The target is a transglutaminase-like domain-containing protein from Alphaproteobacteria.

Target sequence: MLLLLILVALGGAGRTATAQEVIHVCHGYGCWFRTILHLGPADARRFAAIFASGRRSPAAERAAIAAAVRYFERRVFDVIGVRDEPGSRFGASGERGQMDCIDESTNTRALLLYLAGRGLLRHHTVGAIASRGFLLDGRYFHSTAVIRDAEGTEWAVDSWYAPMGEAPDILPLAEWKAQGYSSRSARQAH

Starting minibinder sequence: VSFFMYNLFQEVQFVFRQKYDDSGDDEEDYKKYKAFNKEAYDFLRENEDDDDADEEFLKIVLKYAQ

Computed backbone of the complex, before any changes:
């Protein structure tokens, strides 16, 4: 009994998590809705193709991550059927397909975990979601998904400012945390 | 509702959601999160342009923060 429990525990630790085939897409502000996206064999082949060109270096992998986010956001549109409007407004809370920064960063992190589970992230690991914007620091609250390279540098993967289906911002997290004090575009308004 | 209250709401919501989503998702904890989210957003929608509503909104936040 004890030896069997030890072997099961060791064997269980050796059973790697299979790639997640389902992502629960958050929308409606603050993850009010969770809509299932099934990522099937065709999606897996597309992601594998995207990351084939990203194997060369950490920078190439970040470019592949950007391409993967673009593809993922098209697949999100396939299951929701509504595009996220730019910016945030409280009237959009509870509206199907409308997203705040919490929805966006949660969904991007779920994608990154899926890619990691398929062995496609060779130069980065997935980190915890990061935030900026405190009560008295003069900028709006904002959050981002995070990846960490082998040298310990963290990178923001932030799809908020780009229109849905366009490339996200990918930049060192320290630089990302320093932003938000000045306007970049109309989409910077929360 | 003021810029200050907006940031407080988003920070609290961020913390609540991470706790409940990352921990394997207790159904009662998720119901509490959704109740907070609904009450807070309903109030913000009705008071979006009313900066004098900050005290009432803070009461909502504190109700769910225990």
């Amino acid at each position: 009994m004890l030896l069997l429990l030890i072997l099961v525990a060791l064997g269980g630790a050796g059973r790697t998590a299979t790639a997640q085939e389902v992502i629960h897409v958050c929308h409606g502000y603050g993850c009010w809705f969770r809509t299932i996206l099934h990522l099937g064999p065709a999606d897996a082949r597309r992601f594998a193709a995207i990351f084939a060109s990203g194997r060369r270096s950490p920078a190439a992998e970040r470019a592949a991550i950007a391409a993967a986010v673009r593809y993922f956001e098209r697949r999100v549109f396939d299951v929701i059927g509504v595009r996220d409007e730019p910016g945030s407004r409280f009237g959009a809370s509870g509206e199907r397909g409308q997203m705040d920064c919490i929805d966006e960063s949660t969904n991007t992190r779920a994608l990154l975990l899926y890619l990691a589970g398929r062995g496609l992230l060779r130069h980065h690991t997935v980190g915890a979601i990061a935030s900026r914007g405190f009560l008295l620091d003069g900028r709006y609250f904002h959050s981002t998904a995070v990846i960490r390279d082998a040298e310990g540098t963290e990178w923001a993967v932030d799809s908020w400012y780009a229109p849905m289906g366009e490339a996200p911002d990918i930049l060192p997290l320290a630089e990302w945390k320093a932003q938000g004090y000045s306007s970049r575009s109309a989409r910077q308004a929360h | 509702v003021s810029f200050f209250m907006y940031n407080l709401f988003q920070e609290v919501q961020f913390v609540f959601r991470q706790k409940y989503d990352d921990s394997g998702d207790d159904e009662e904890d998720y119901k509490k999160y959704k109740a907070f989210n609904k009450e807070a957003y309903d109030f913000l929608r009705e008071n979006e342009d009313d900066d004098d509503a900050d005290e009432e909104f803070l009461k909502i936040v504190l109700k769910y923060a225990q």

All structures and binding effects described here are computed predictions, not laboratory measurements.

## Round 1: N7V and E11F

The starting design is the first baseline, and it has no reliable placement on the target, so its contacts are unknown. What happens when N7V and E11F make two polar positions in its first helix hydrophobic?

Predicted affinity is lower, and both substitutions are dropped. The variant cannot be placed reliably either, so no contacts explain the loss.

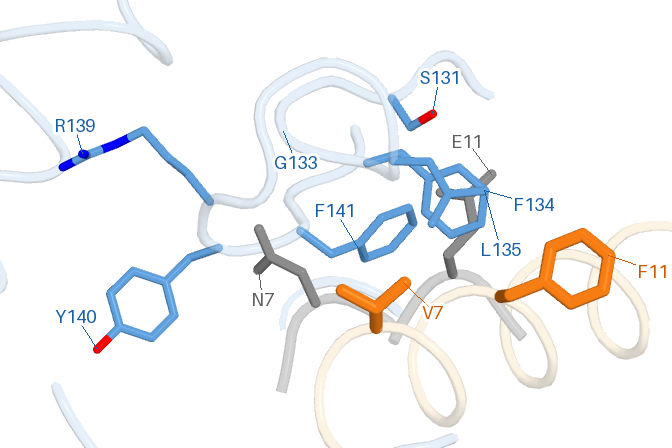
N7V and E11F, with old side chains in gray, new ones in orange, and target residues including F134, L135 and F141 in blue. Here and below, any dashes link polar atoms that lie close in one sampled model; the text follows the consensus of the predictions, so the two can differ.

## Round 2: L8K and K38Y

L8K puts a charge on the binder's first helix, while K38Y trades a charge for an aromatic ring on the second. Neither original residue has known contacts. How does this exchange fare?

It is predicted to weaken binding, and the baseline stays. The binder's position remains uncertain, leaving the cause open.

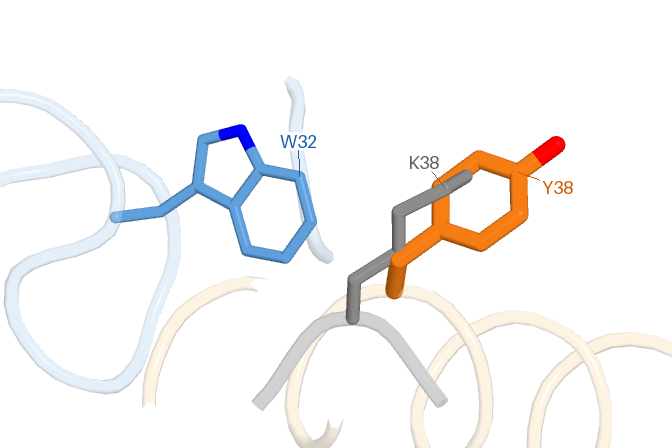
K38Y on the binder, shown with target W32.

## Round 3: L8V and K38Y

What if K38Y comes with L8V, which keeps binder position 8 hydrophobic?

This variant ranks about level with the baseline and is not kept. It too lacks a dependable placement. Since it differs from the previous variant only at position 8, valine appears better tolerated there than lysine, perhaps because the site favors a nonpolar side chain.

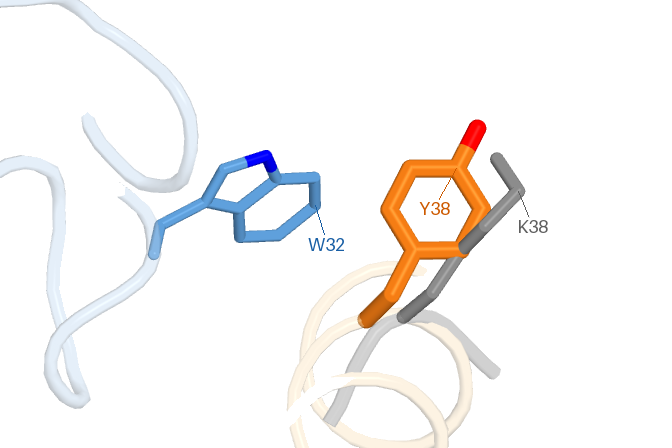
K38Y in this variant, shown with target W32.

## Round 4: Q10E and Y33M

Q10E turns an amide into an acid in the first helix, and Y33M replaces a ring with a flexible chain in the second. With the original contacts unknown, which way does the prediction move?

It hardly moves, and the baseline stands. Binder E10 rests against target F141 but also lies near the negatively charged D100, while binder M33 finds no lasting partner. Charge repulsion may offset any benefit from the packing.

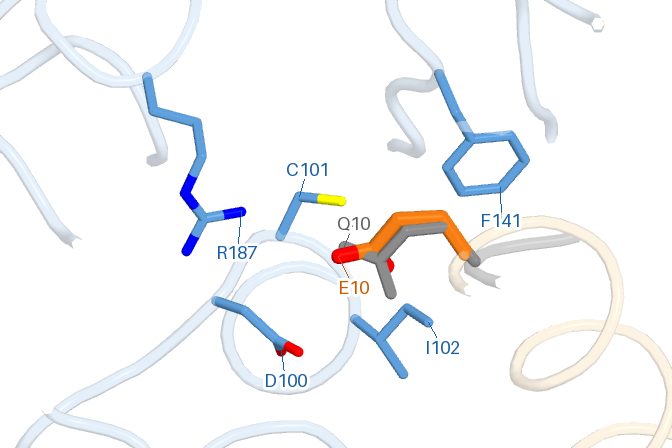
Q10E with target residues including D100, I102 and F141.

## Round 5: K34W and E48H

K34W brings a bulky ring to the second helix, and E48H removes a negative charge from a loop. Neither old side chain has an established partner. Does the pair make a difference?

Predicted affinity is essentially unchanged, so neither is carried forward. No trustworthy arrangement of the complex emerges to explain why.

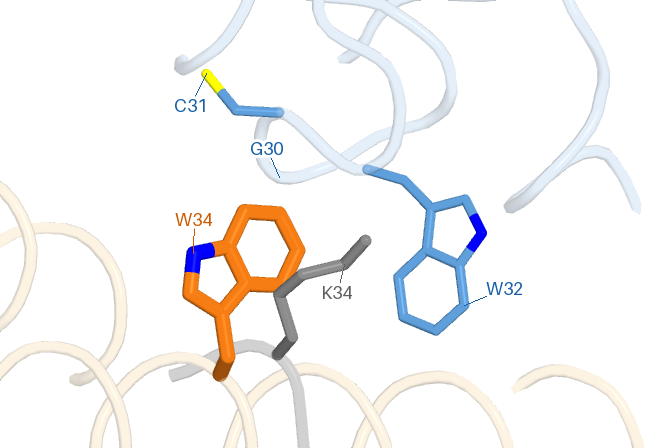
K34W with target G30, C31 and W32.

## Round 6: E11Y

Binder E11, whose contacts are still unknown, now changes alone. What does the aromatic side chain of E11Y do?

The variant is a comparable predicted binder and is set aside. Y11 lies against target F134 and F141. Aromatic rings are plausible partners for these phenylalanines, but this contact seems insufficient to improve the design.

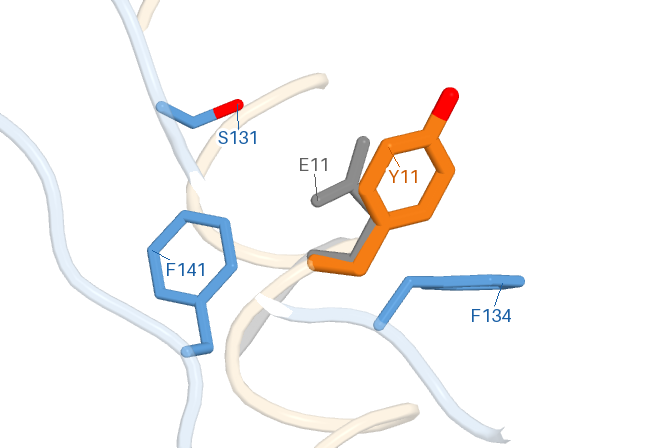
E11Y with target S131, F134 and F141.

## Round 7: Q13N and K34L

Q13N shortens an amide side chain in the first helix, and K34L makes a second-helix position nonpolar. Again there are no earlier contacts to compare. Where does this variant rank?

It ranks about the same, leaving the baseline in place. Binder N13 touches target I102, and binder L34 meets target W32. Leucine suits a tryptophan surface chemically, yet the pair brings no predicted gain.

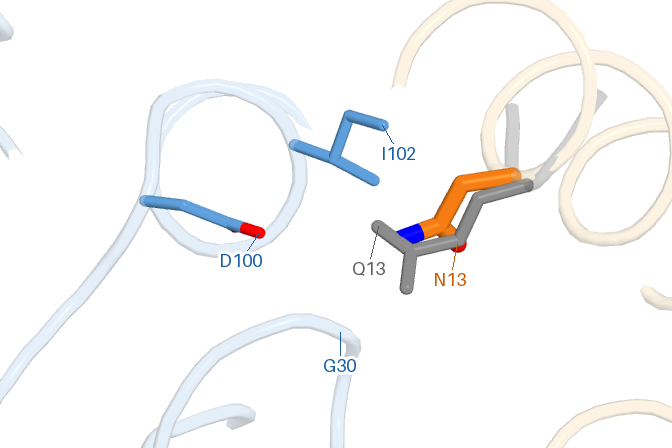
Q13N with target G30, D100 and I102.

## Round 8: Y30F

Y30F removes the hydroxyl from a second-helix tyrosine with no known partner. Does that group matter?

Predicted binding holds steady, and the tyrosine stays. Binder F30 lies against target R34, but the result suggests that the hydroxyl is not what limits this design.

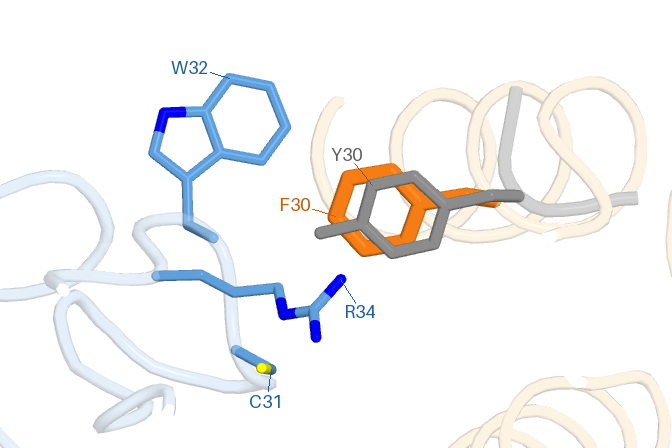
Y30F with target C31, W32 and R34.

## Round 9: R17V and D25G

R17V replaces a long, charged side chain in the first helix with a small hydrophobic one, and D25G removes an acid from a loop. Neither starting residue has defined contacts. What follows?

Predicted affinity is far higher, and this variant becomes the baseline. The binder now has a well-defined placement, with V17 nestled against target C31 and I102. Valine plausibly fits a nonpolar patch where arginine's length and charge are hard to accommodate. Binder G25 makes no persistent target contact, but it could help the loop turn, so the credit belongs to the pair.

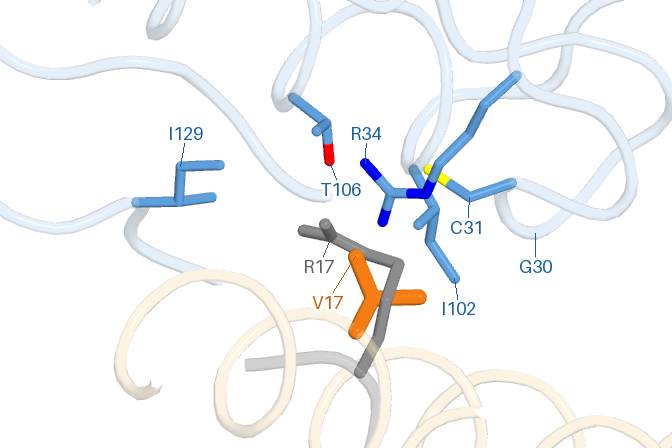
R17V with target residues including G30, C31 and I102.

## Round 10: E11M and Y20L

In the new baseline's first helix, E11 touches target F141 and Y20 rests against target R34. How do E11M and Y20L affect the design?

They make it a poorer predicted binder and are discarded. M11 reaches target F134 and L135 as well as F141, and binder N7 gains a hydrogen bond to the F134 backbone. However, L20 has no stable contact, and binder D21 loses its salt bridge to target R34. The losses around R34 may outweigh the added packing.

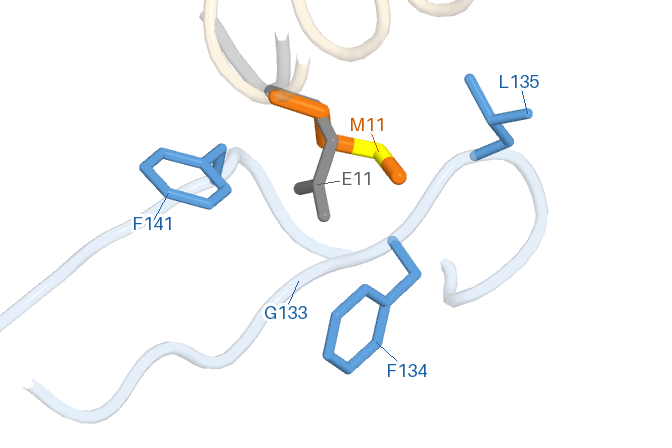
E11M with target G133, F134, L135 and F141.

## Round 11: E11M and F14H

Binder F14, one helical turn from E11, contacts target I129, S131, F141 and S143. What happens when E11M is paired with the smaller, more polar ring of F14H?

The ranking is about even, and the baseline is retained. M11 touches target L135 and F141, while H14 keeps I129 and F141 but loses the serines. The effects could be small or could cancel. Either way, the comparison casts suspicion on Y20L in the previous round without isolating it.

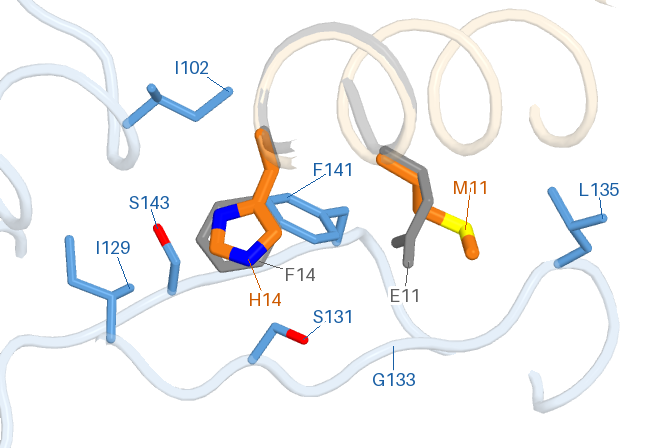
F14H and E11M with target residues including I129, L135 and F141.

## Round 12: K34V and Y41R

On the binder's second helix, K34 hydrogen-bonds to the backbone of target W32, and Y41 sits against target F90 and S93. What comes of K34V with Y41R?

Predicted affinity stays similar, and neither is adopted. V34 trades the hydrogen bond for packing against W32, and R41 contacts W32 and F90. Elsewhere, binder Y6 leaves target F90 and binder Q18 leaves target I129. Arginine can lie along aromatic rings, so it may partly stand in for tyrosine.

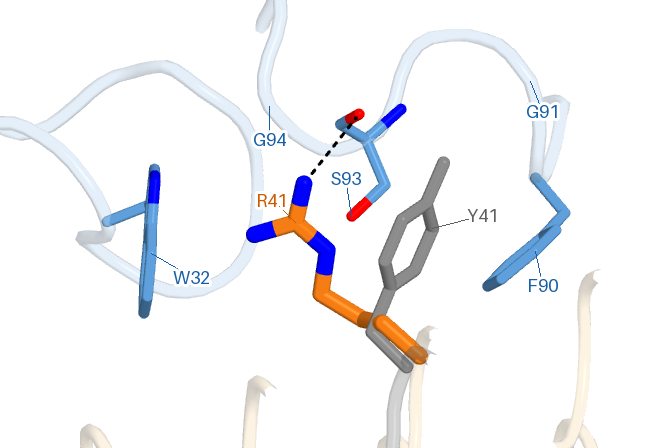
Y41R with target residues including W32, F90 and S93.

## Round 13: Y30E

Binder Y30 only grazes target W32, with the target's positive R34 nearby. What does a negative charge from Y30E achieve?

There is no appreciable change in predicted binding, so the baseline remains. E30 forms a salt bridge with R34, and binder Y33 gains packing against target G30, while binder Y6 loses target F90. The salt bridge may only repay the cost of drawing its charges away from water.

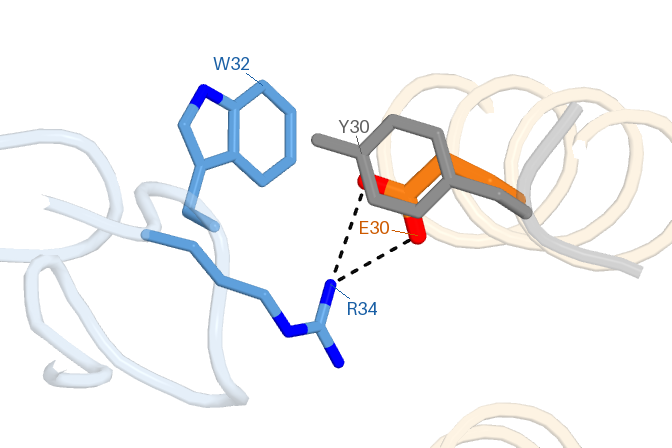
Y30E with target W32 and R34.

## Round 14: Y33H and Y41D

Binder Y33 hydrogen-bonds to the backbone of target G30, while binder Y41 meets target F90 and S93. How does the design respond to Y33H and Y41D?

It ranks lower, and both tyrosines stay. H33 preserves the backbone bond, and D41 hydrogen-bonds to S93 but no longer reaches F90. Binder F4 and Q13 gain contacts with target L136 and G30, respectively, while binder Q18 loses target I129. Leaving F90 is a plausible cause, since tyrosine and the tolerated arginine both touch it, though Y33H may contribute.

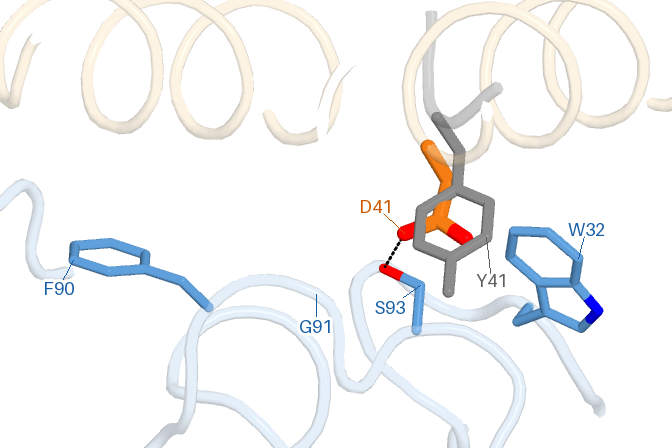
Y41D with target W32, F90, G91 and S93.

## Round 15: Y30R and Y33D

Y30R replaces the ring that brushes target W32 with a positive side chain, and Y33D replaces the tyrosine bonded to target G30 with an acid. What is their combined effect?

The pair is predicted to strengthen binding and joins the baseline. R30 hydrogen-bonds to the backbone of target C31 and W32, and lies against target R34 despite their like charges. D33 makes only glancing contact with R34. Binder N7 also gains a bond to the backbone of target G133, and binder Q13 meets target G30 and I102. The new hydrogen bonds may outweigh the repulsion, but neither substitution is tested alone.

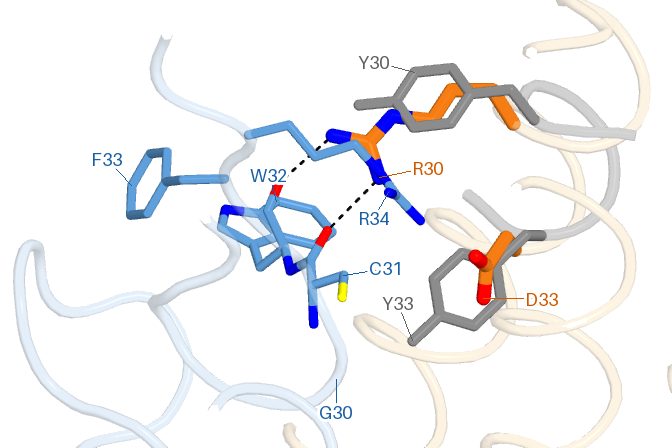
Y30R and Y33D with target residues including G30, C31, W32 and R34.

## Round 16: Y20L and N37L

Binder Y20 leans on target R34. In the second helix, N37 hydrogen-bonds to the backbone of target Y29 and touches target W32. What if Y20L and N37L put leucine at both sites?

Predicted affinity falls, and the baseline is unchanged. L20 contacts target C31 instead of R34, and L37 keeps W32 but cannot make the side-chain hydrogen bond. Despite some gains elsewhere, the binder also loses D21's salt bridge to R34, R30's bond to the W32 backbone and Q13's contact with target I102. Lost polar contacts and the missing tyrosine ring may both matter.

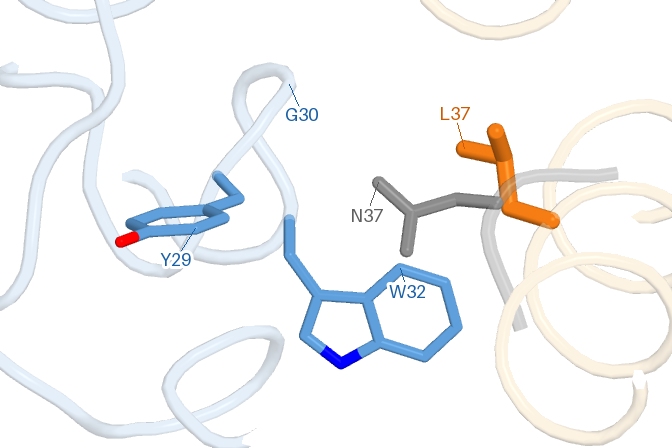
N37L with target Y29, G30 and W32.

## Round 17: D21V

D21, in the binder's first helix, forms a salt bridge with target R34. What happens when D21V replaces the acid with a small nonpolar group?

The result is a better predicted binder and becomes the baseline. V21 itself only skims target C26 and T106. Binder R30 is no longer close to the like charge of R34, binder V1 gains contact with target F90 and a backbone hydrogen bond to target Y140, and binder Y6 meets target F141. The benefit may therefore come from a shift across the interface. It also suggests that losing this salt bridge does not by itself explain rounds 10 and 16.

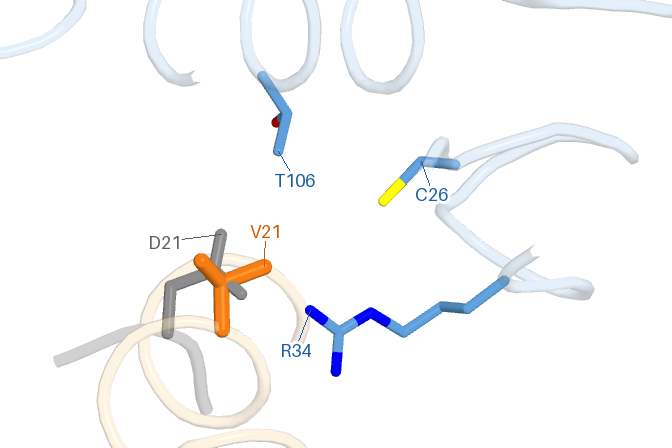
D21V with target C26, R34 and T106.

## What the predictions favor

The best design overall carries R17V, D21V, D25G, Y30R and Y33D. It ranks far higher than the start, and its interface is predicted with confidence.

Final sequence: VSFFMYNLFQEVQFVFVQKYVDSGGDEEDRKKDKAFNKEAYDFLRENEDDDDADEEFLKIVLKYAQ

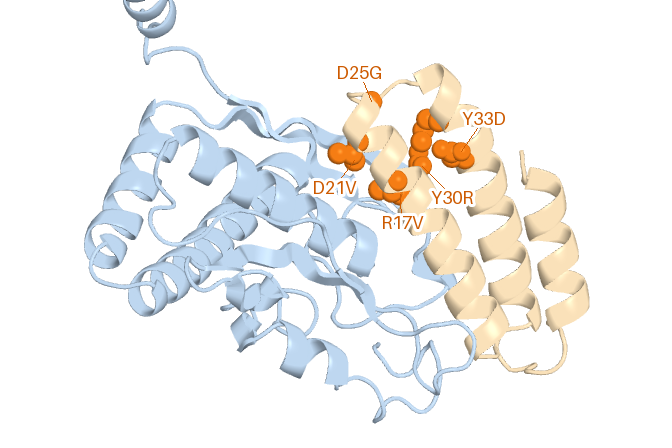
The final complex, with the target in pale blue, the binder in pale orange and side chains that differ from the start as orange spheres.

Along the binder's first helix, the predictions favor nonpolar side chains facing nonpolar target patches. A small hydrophobic residue at position 17, against target C31 and I102, accompanies the largest gain, together with glycine at loop position 25. Valine also outranks aspartate at position 21. Binder F14 covers target I102, I129 and F141, binder F4 and L8 meet target L135, and binder Y6 lies among target F90, Y140 and F141, although not all these positions are varied.

Polar side chains appear well placed where they reach the target's backbone: asparagine at binder position 7 for target G133, F134, R139 and F141, arginine at 30 for G30 and C31, and asparagine at 37 for Y29. Binder position 41 seems to need a side chain large enough to reach target F90, and tyrosine at 20 maintains packing against target R34.

The predictions argue against keeping arginine at binder position 17, and against L8K, Y20L, Y41D and hydrophobic replacements for N7 or N37, though all of this evidence comes from paired substitutions. They also give no reason to pursue a salt bridge to target R34 for its own sake: adding one leaves predicted affinity about level, and a substitution that removes one raises it.